# Mutating a nanobody against a Paludibaculum antibiotic biosynthesis monooxygenase

Target, antibiotic biosynthesis monooxygenase from Paludibaculum: MIAQPGKEEMVRQELLSLIEPTRAEAGNVDYFLHESIESPGHFLFYENWVSEEALAEHAQTPYLQRLGSLVPVMLTGAPRLFKLRRLA

Starting nanobody (numbered sequentially, not by an antibody scheme): QVQLQESGGGLVQAGGSLRLSCAASAALSRFKFVGWYRQAPGKERAAAAAAYRDGTTYAADSVKGRFTISRDNAKNTVYLQMNSLKPEDTAVYYCAALDPSNIFAEYWGQGTQVTVSS

Structure prediction before any mutation:
């Protein structure tokens, strides 16, 4: 996720507001927000979910739907999702 | 797979007007929003305007009062009317749409160049 110019603090606060409600979801295992040291305003979540269904339910929550509505307001595009399997 | 096709870009003098069109391959009611982003050389991409499914709109402060976004649901097309154009409006304009059921499913057009000469 990349903040539009001048929106970096708004994005930071909106993404931080997702932490508590997301970690309270039964299907959430891990949920960590990172901001790039070299490129302030670039954000990445590290996440683990019990299933793809749990991730899909998360995407339907009011706070994720609100994030989707804010994409034109504060982000250069919608969040990109990379589904990964841990190898090590 | 949703496809978006932009048209209407070109060269225009400062103070002039252009209308961009974004034709979607699916009904516009399927998207949370359809919007226009722009990216000038050496700058980050930012939204100029967006039209939401509920009929509300967003416009960036830099274009408020000059740009108007509208929808024609019968034609599955979103328009960006750009008036009082300035050289700083020069950019590649991209149409984008977001799926309401999956905030990770974003669709993009190929972009159309708008150049505003002084």
């Amino acid at each position: 996720m990349i903040a539009q110019p001048g929106k970096e603090e708004m994005v930071r606060q909106e993404l931080l507001s997702l932490i508590e409600p997301t970690r309270a979801e039964a299907g959430n295992v891990d949920y960590f927000l990172h901001e790039s040291i070299e490129s302030p305003g670039h954000f990445l979540f590290y996440e683990n979910w019990v299933s793809e269904e749990a991730l899909a339910e998360h995407a339907q929550t009011p706070y994720l739907q609100r994030l989707g509505s804010l994409v034109p307001v504060m982000l250069t595009g919608a969040p990109r999702l990379f589904k990964l399997r841990r190898l090590a | 797979q949703v496809q978006l096709q932009e048209s209407g870009g070109g060269l225009v003098q400062a103070g002039g007007s252009l209308r961009l069109s974004c034709a979607a391959s699916a009904a516009l009611s399927r998207f949370k929003f359809v919007g226009w982003y722009r990216q000038a050389p050496g700058k980050e991409r930012a939204a100029a305007a967006a039209a939401y499914r509920d009929g509300t709109t967003y416009a960036a402060d830099s274009v408020k009062g000059r740009f108007t976004i509208s929808r024609d649901n019968a034609k599955n097309t979103v328009y960006l009317q750009m008036n009082s154009l300035k050289p700083e409006d020069t950019a590649v304009y991209y149409c984008a749409a977001l799926d309401p059921s999956n905030i990770f499913a974003e669709y993009w057009g190929q972009g159309t160049q708008v150049t505003v000469s002084s």

All structures and binding outcomes here were computed rather than measured.

## F33D

With F33D, the nanobody was predicted to bind far less avidly. Its F33, in CDR1, had rested against target V71 and P72, and the variant could not be placed reliably on the target. A short, charged aspartate was probably a poor cover for that nonpolar patch.

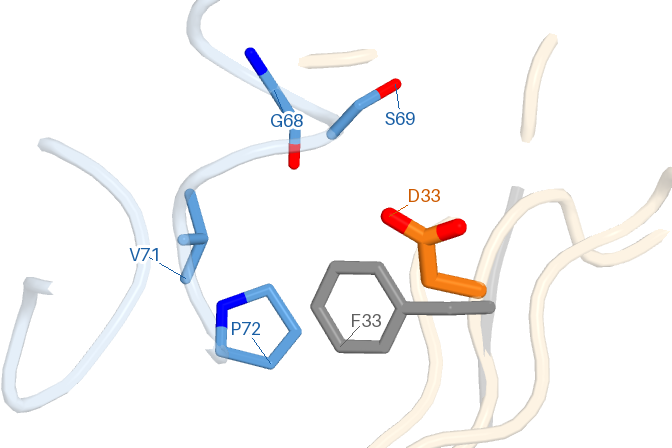
F33D overlaid on the parent's pose, with the old side chain gray, the new one orange, and target G68, S69, V71 and P72 blue. Here and below, any dashes link polar atoms that lie close in one sampled model; the description keeps to bonds found in a majority of the models.

## Y58E

For this binder, Y58E greatly hindered predicted binding. The CDR2 tyrosine had lain against target P72 and V73, and no convincing binding mode remained. Trading an aromatic ring for a charge beside these hydrophobic residues was the likely problem.

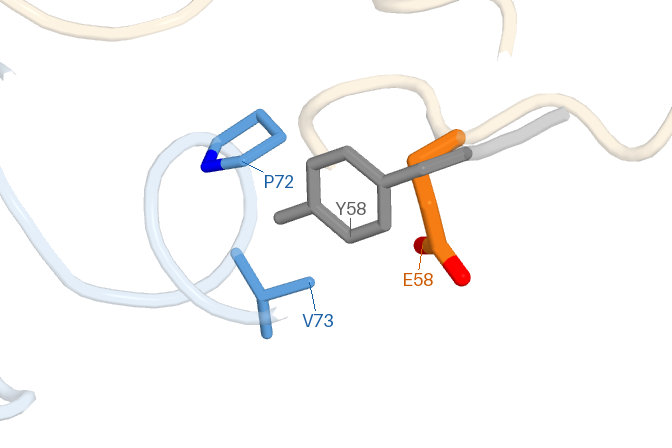
Y58E beside target P72 and V73.

## F33R, Y52K, L98Y and P100I

Against the parent, still the starting design, F33R with Y52K, L98Y and P100I was computed to be far worse. The replaced residues had touched target Q65, G68, S69, V71 and P72, and the variant's placement was uncertain. Charge at binder position 33 was again a suspect, though any of the mutations could have contributed.

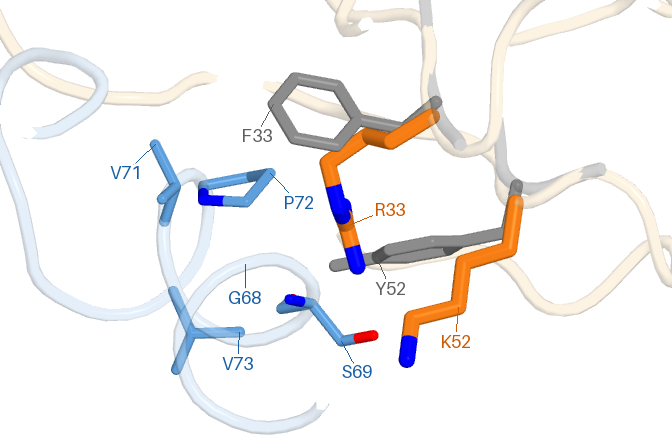
F33R and Y52K overlaid on the parent's pose, near target S69, V71 and P72.

## F33M and F104Y

The predicted affinity of the F33M/F104Y variant was far below the parent's. Binder F33 had covered target V71 and P72, while F104 in CDR3 had covered target P79 and L81. No trustworthy complex emerged to show whether the lost ring or the added hydroxyl mattered more.

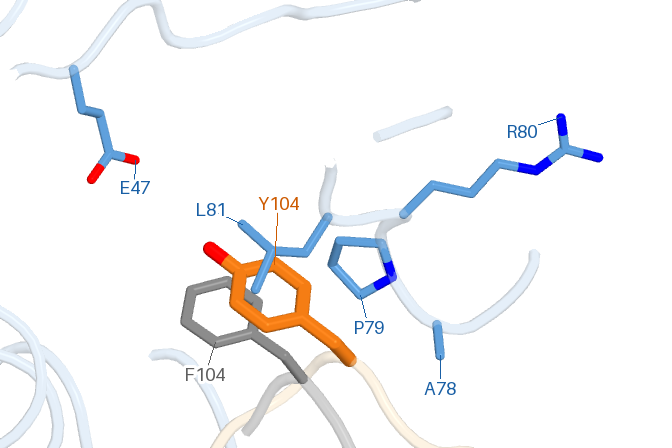
F104Y near target E47, P79, R80 and L81.

## A50D, Y58F, L98V and N102H

The computed outlook for A50D, Y58F, L98V and N102H was strongly negative. Binder A50 and Y58 had both met target P72, while binder L98 had met target G68 and binder N102 had only grazed target Q60. The variant found no clear pose. Burying aspartate against the proline was one plausible cause.

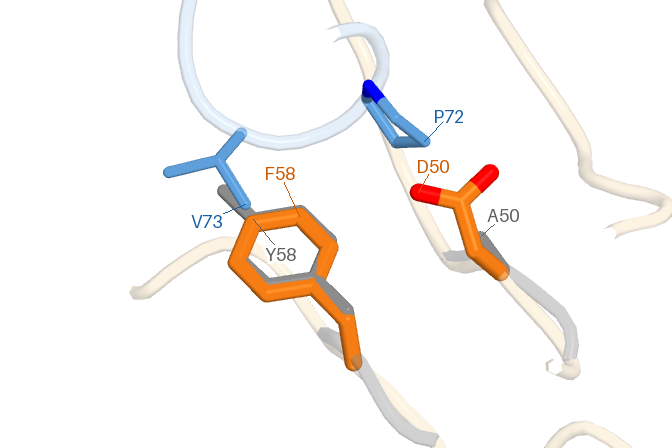
Y58F and A50D overlaid on the parent's pose, with target P72 and V73.

## F33I, A50V, Y58G and L98M

With F33I, A50V, Y58G and L98M, the nanobody was expected to bind much more weakly, so the starting design remained the parent. No charge was added, yet the complex could not be modelled with confidence. Stripping the aromatic rings from around target V71, P72 and V73 may have removed more packing than the larger valine could restore.

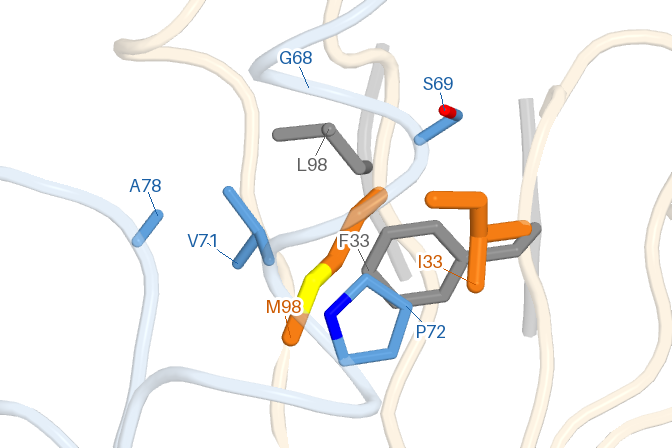
F33I and L98M near target G68, V71, P72 and A78.

## F33W and I103P

F33W together with I103P helped predicted binding, and this variant became the parent. Binder W33 still covered target V71 and P72 and added a hydrogen bond to the backbone of target G68, which an indole NH can donate and a phenyl ring cannot. In CDR3, P103 sat against target A59 and L64, where isoleucine had touched L64, L67 and G68.

Binder framework residue Y37 also gained hydrogen bonds to the target backbone at V71 and L75, and the bond to target Q65 passed from the backbone of binder P100 to that of S101. Neither mutation was tried alone, so the credit belonged to the pair.

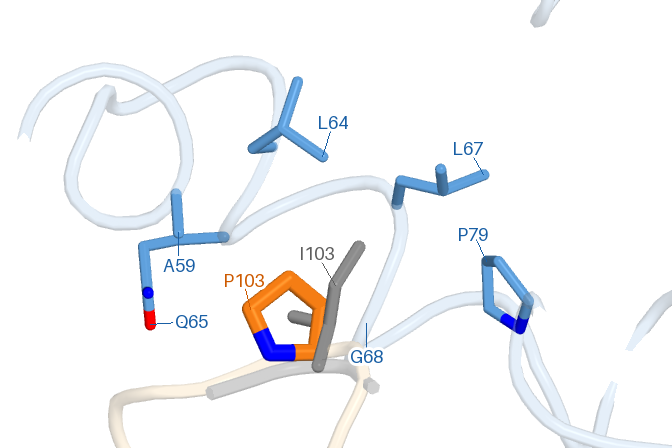
I103P among target A59, L64, L67 and G68.

## S101R and E106L

Against the new parent, S101R with E106L was computed to be about equivalent and was not kept. Binder R101 merely brushed target Q60, losing the serine's backbone hydrogen bonds to target Q60 and Q65. Binder L106 stayed against target G77 and A78 without the glutamate's hydrogen bond, and binder R45 let go of target T76. New contacts, including a bond from the binder's P100 backbone to target Q60, may have compensated.

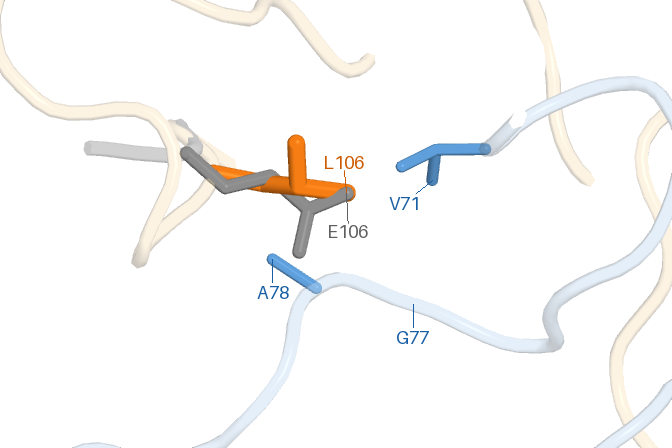
E106L beside target V71, G77 and A78.

## Y58E, P100A, P103T and E106K

Predicted affinity fell far below the parent's with Y58E, P100A, P103T and E106K. No dependable pose showed what became of the contacts with target A59, L64, G77 and A78. Y58E, facing target P72 and V73, had already been very damaging alone and may have been sufficient here.

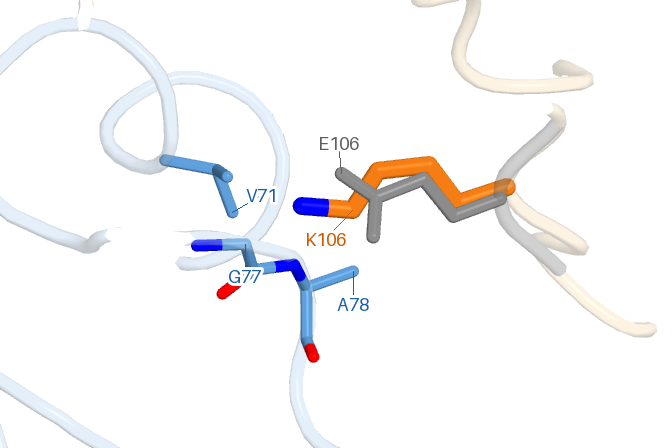
E106K overlaid on the parent's pose, near target V71, G77 and A78.

## Y52H, Y58M, L98V and S101D

For Y52H, Y58M, L98V and S101D, the modelled outlook was much poorer. The CDR2 tyrosines had contacted target S69, P72 and V73, and the CDR3 residues had reached target Q60, Q65 and G68. Smaller side chains may have loosened the packing, but the variant had no settled pose in which to check this.

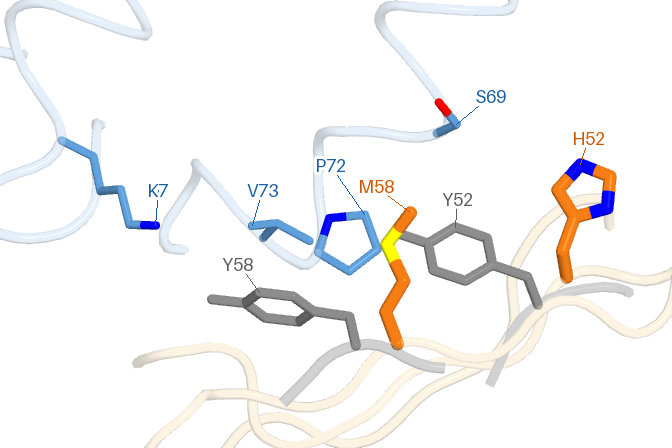
Y58M and Y52H with target K7, S69, P72 and V73.

## Y58N

With Y58N alone, the nanobody was predicted to bind far less tightly. Asparagine scarcely reached target P72 and V73, and binder Y37 lost its hydrogen bond to the backbone of target L75. Since asparagine is neutral, losing the ring's packing appeared costly in this parent even without an added charge.

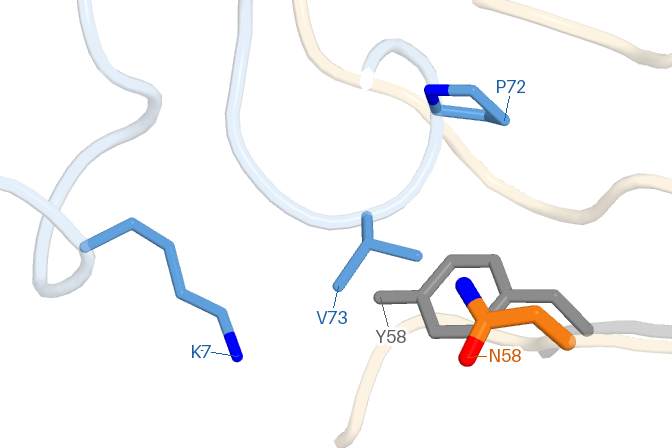
Y58N near target K7, P72 and V73.

## K32E, Y52R, P100I and F104I

Combining K32E, Y52R, P100I and F104I severely hindered predicted binding. Binder K32 had hydrogen-bonded to target Q65, binder Y52 to the backbone of target S69, and binder F104 had rested on target P79 and L81. With a charge reversed, aromatic rings removed and no credible complex, the cause could not be narrowed down.

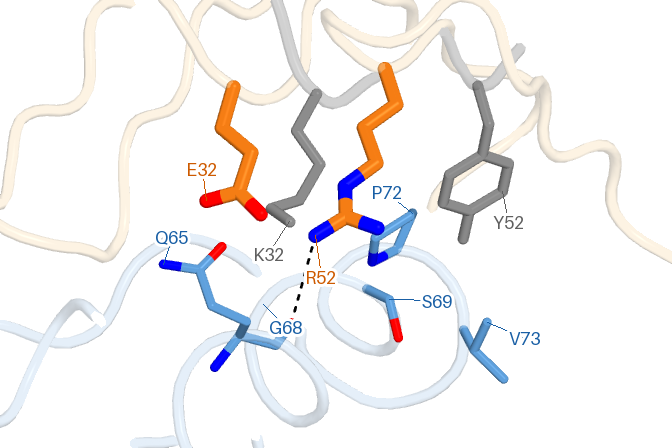
Y52R and K32E near target Q65, G68 and S69.

## R30S, V34I, T56S and S101Y

Relative to the parent, R30S, V34I, T56S and S101Y were together computed to be better, and all were carried forward. Binder positions 30, 34 and 56 had no lasting contact with the target before or after. Binder Y101 kept the serine's backbone hydrogen bonds to target Q60 and Q65, while binder R45 lost its packing against target T76. These contacts did not explain the gain.

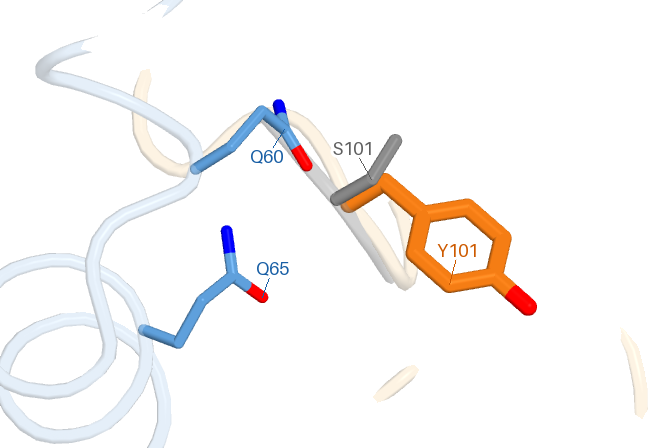
S101Y with target Q60 and Q65.

## P103L

The P103L variant's predicted affinity was lower than that of the updated parent. Leucine touched target L67 and P79 instead of A59 and L64, and binder F104 picked up target R80. Proline may have fitted its site better, or its constrained backbone may have held CDR3 in a useful shape.

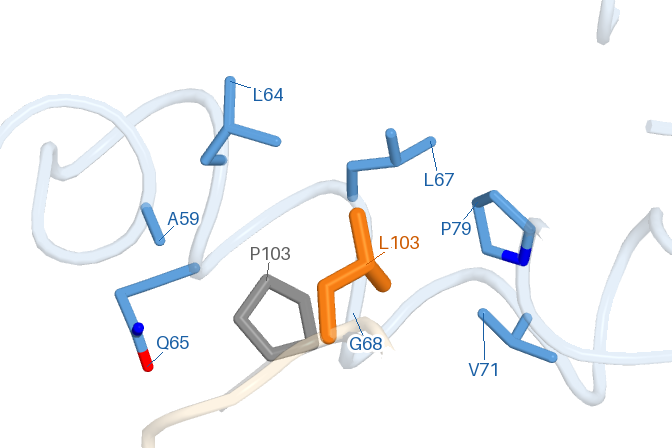
P103L among target A59, L64, L67 and P79.

## L98F and P103S

The predicted outlook for L98F with P103S was sharply negative. Binder F98 kept target G68 and reached A78, but binder S103 made no stable contact. Binder Y101 lost its backbone hydrogen bonds to target Q60 and Q65, and binder F104 left target L81. This suggested a shifted CDR3, for which new packing by binder K32, P100 and Y101 did not make up.

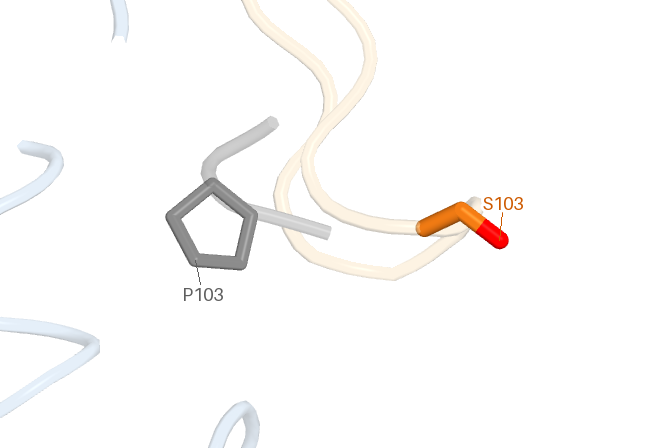
P103S, with the parent overlaid on the variant's pose and no target residue close enough to draw.

## K32H, Y101N, P103M and F104I

With K32H, Y101N, P103M and F104I, binding was expected to be far weaker. Binder H32 gained hydrogen bonds to target S69, and binder N101 bonded to target Q60 in place of the earlier backbone bonds. However, binder M103 only skimmed target L64, and binder I104 lost hold of target P79 and L81. The new polar contacts apparently could not replace CDR3's hydrophobic packing.

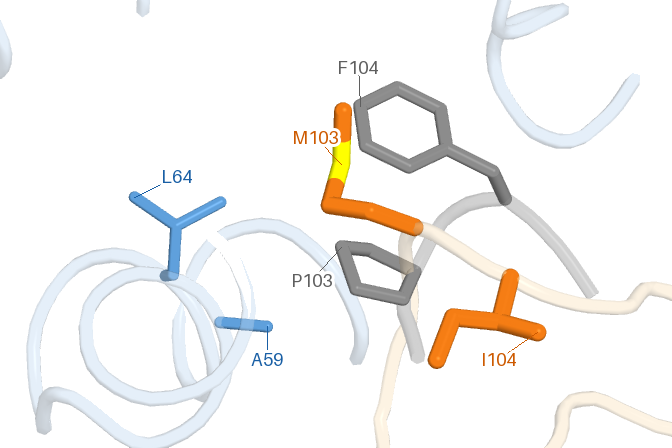
P103M and F104I near target A59 and L64, with the parent overlaid on the variant's pose.

## Y52Q, Y58N, P100R and Y101K

For this binder, Y52Q, Y58N, P100R and Y101K together were predicted to be roughly neutral, and the parent stayed. Binder Q52 kept the hydrogen bond to target S69, binder K101 kept its backbone bonds to target Q60 and Q65, and binder R100 hardly touched the target.

Y58N had been very costly alone in an earlier parent. Here the asparagine hydrogen-bonded to the backbone of target P72, and the backbone of binder A47 bonded to target Q4. These bonds may have offset the lost packing, making the ring's value dependent on context.

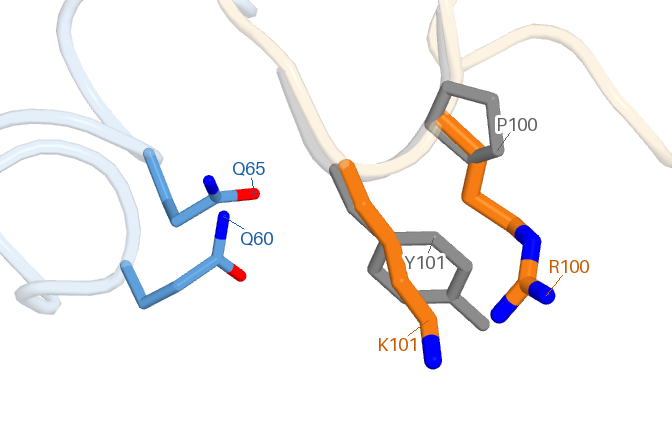
Y101K and P100R beside target Q60 and Q65.

## P100L

Compared with the parent, P100L was computed to be better and was kept. Leucine, like the proline it replaced in CDR3, only grazed target Q65. Elsewhere, binder K32 gained contact with target S69, and binder R45 packed against target T76 again. The benefit was probably indirect, perhaps because removing proline let the loop settle differently.

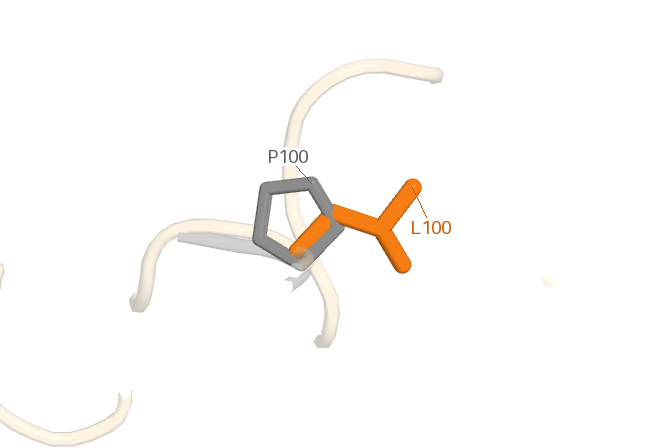
P100L, with no target residue close enough to draw.

## The resulting design

The best design carried R30S, F33W, V34I, T56S, P100L, S101Y and I103P. It was predicted to bind far better than the starting nanobody, with a confidently modelled interface.

Its sequence: QVQLQESGGGLVQAGGSLRLSCAASAALSSFKWIGWYRQAPGKERAAAAAAYRDGSTYAADSVKGRFTISRDNAKNTVYLQMNSLKPEDTAVYYCAALDLYNPFAEYWGQGTQVTVSS

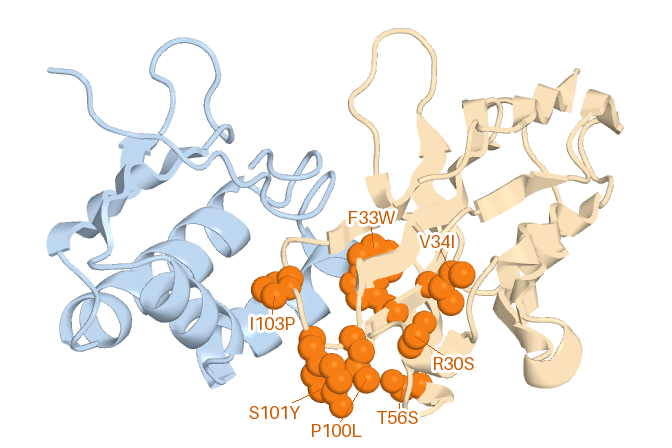
The whole final complex, with the target pale blue, the binder pale orange and the side chains that differ from the start as orange spheres.

## What this target wants from a binder

The predictions favored nonpolar cover for target V71, P72 and V73, supplied by binder W33 and Y58 alongside the small A47 and A50. Acidic residues at binder positions 33 and 58 were the clearest things to avoid. Losing the ring at 58 was tolerated only in a combination that brought new hydrogen bonds. Around this patch, binder K32, Y37, R45, Y52 and E106 provided polar side chains for hydrogen bonds, mostly to the target backbone.

In CDR3, the predictions favored proline over leucine at 103, near target A59 and L64. They also favored keeping binder L98 against target G68 and binder F104 against target P79 and L81, although those positions were changed only in combinations. Binder position 101 bonded to target Q60 and Q65 through its backbone and accepted several side chains, while leucine was preferred to proline at 100 despite little direct contact. Overall, the predictions favored preserving the aromatic packing while adjusting the loop residues around it.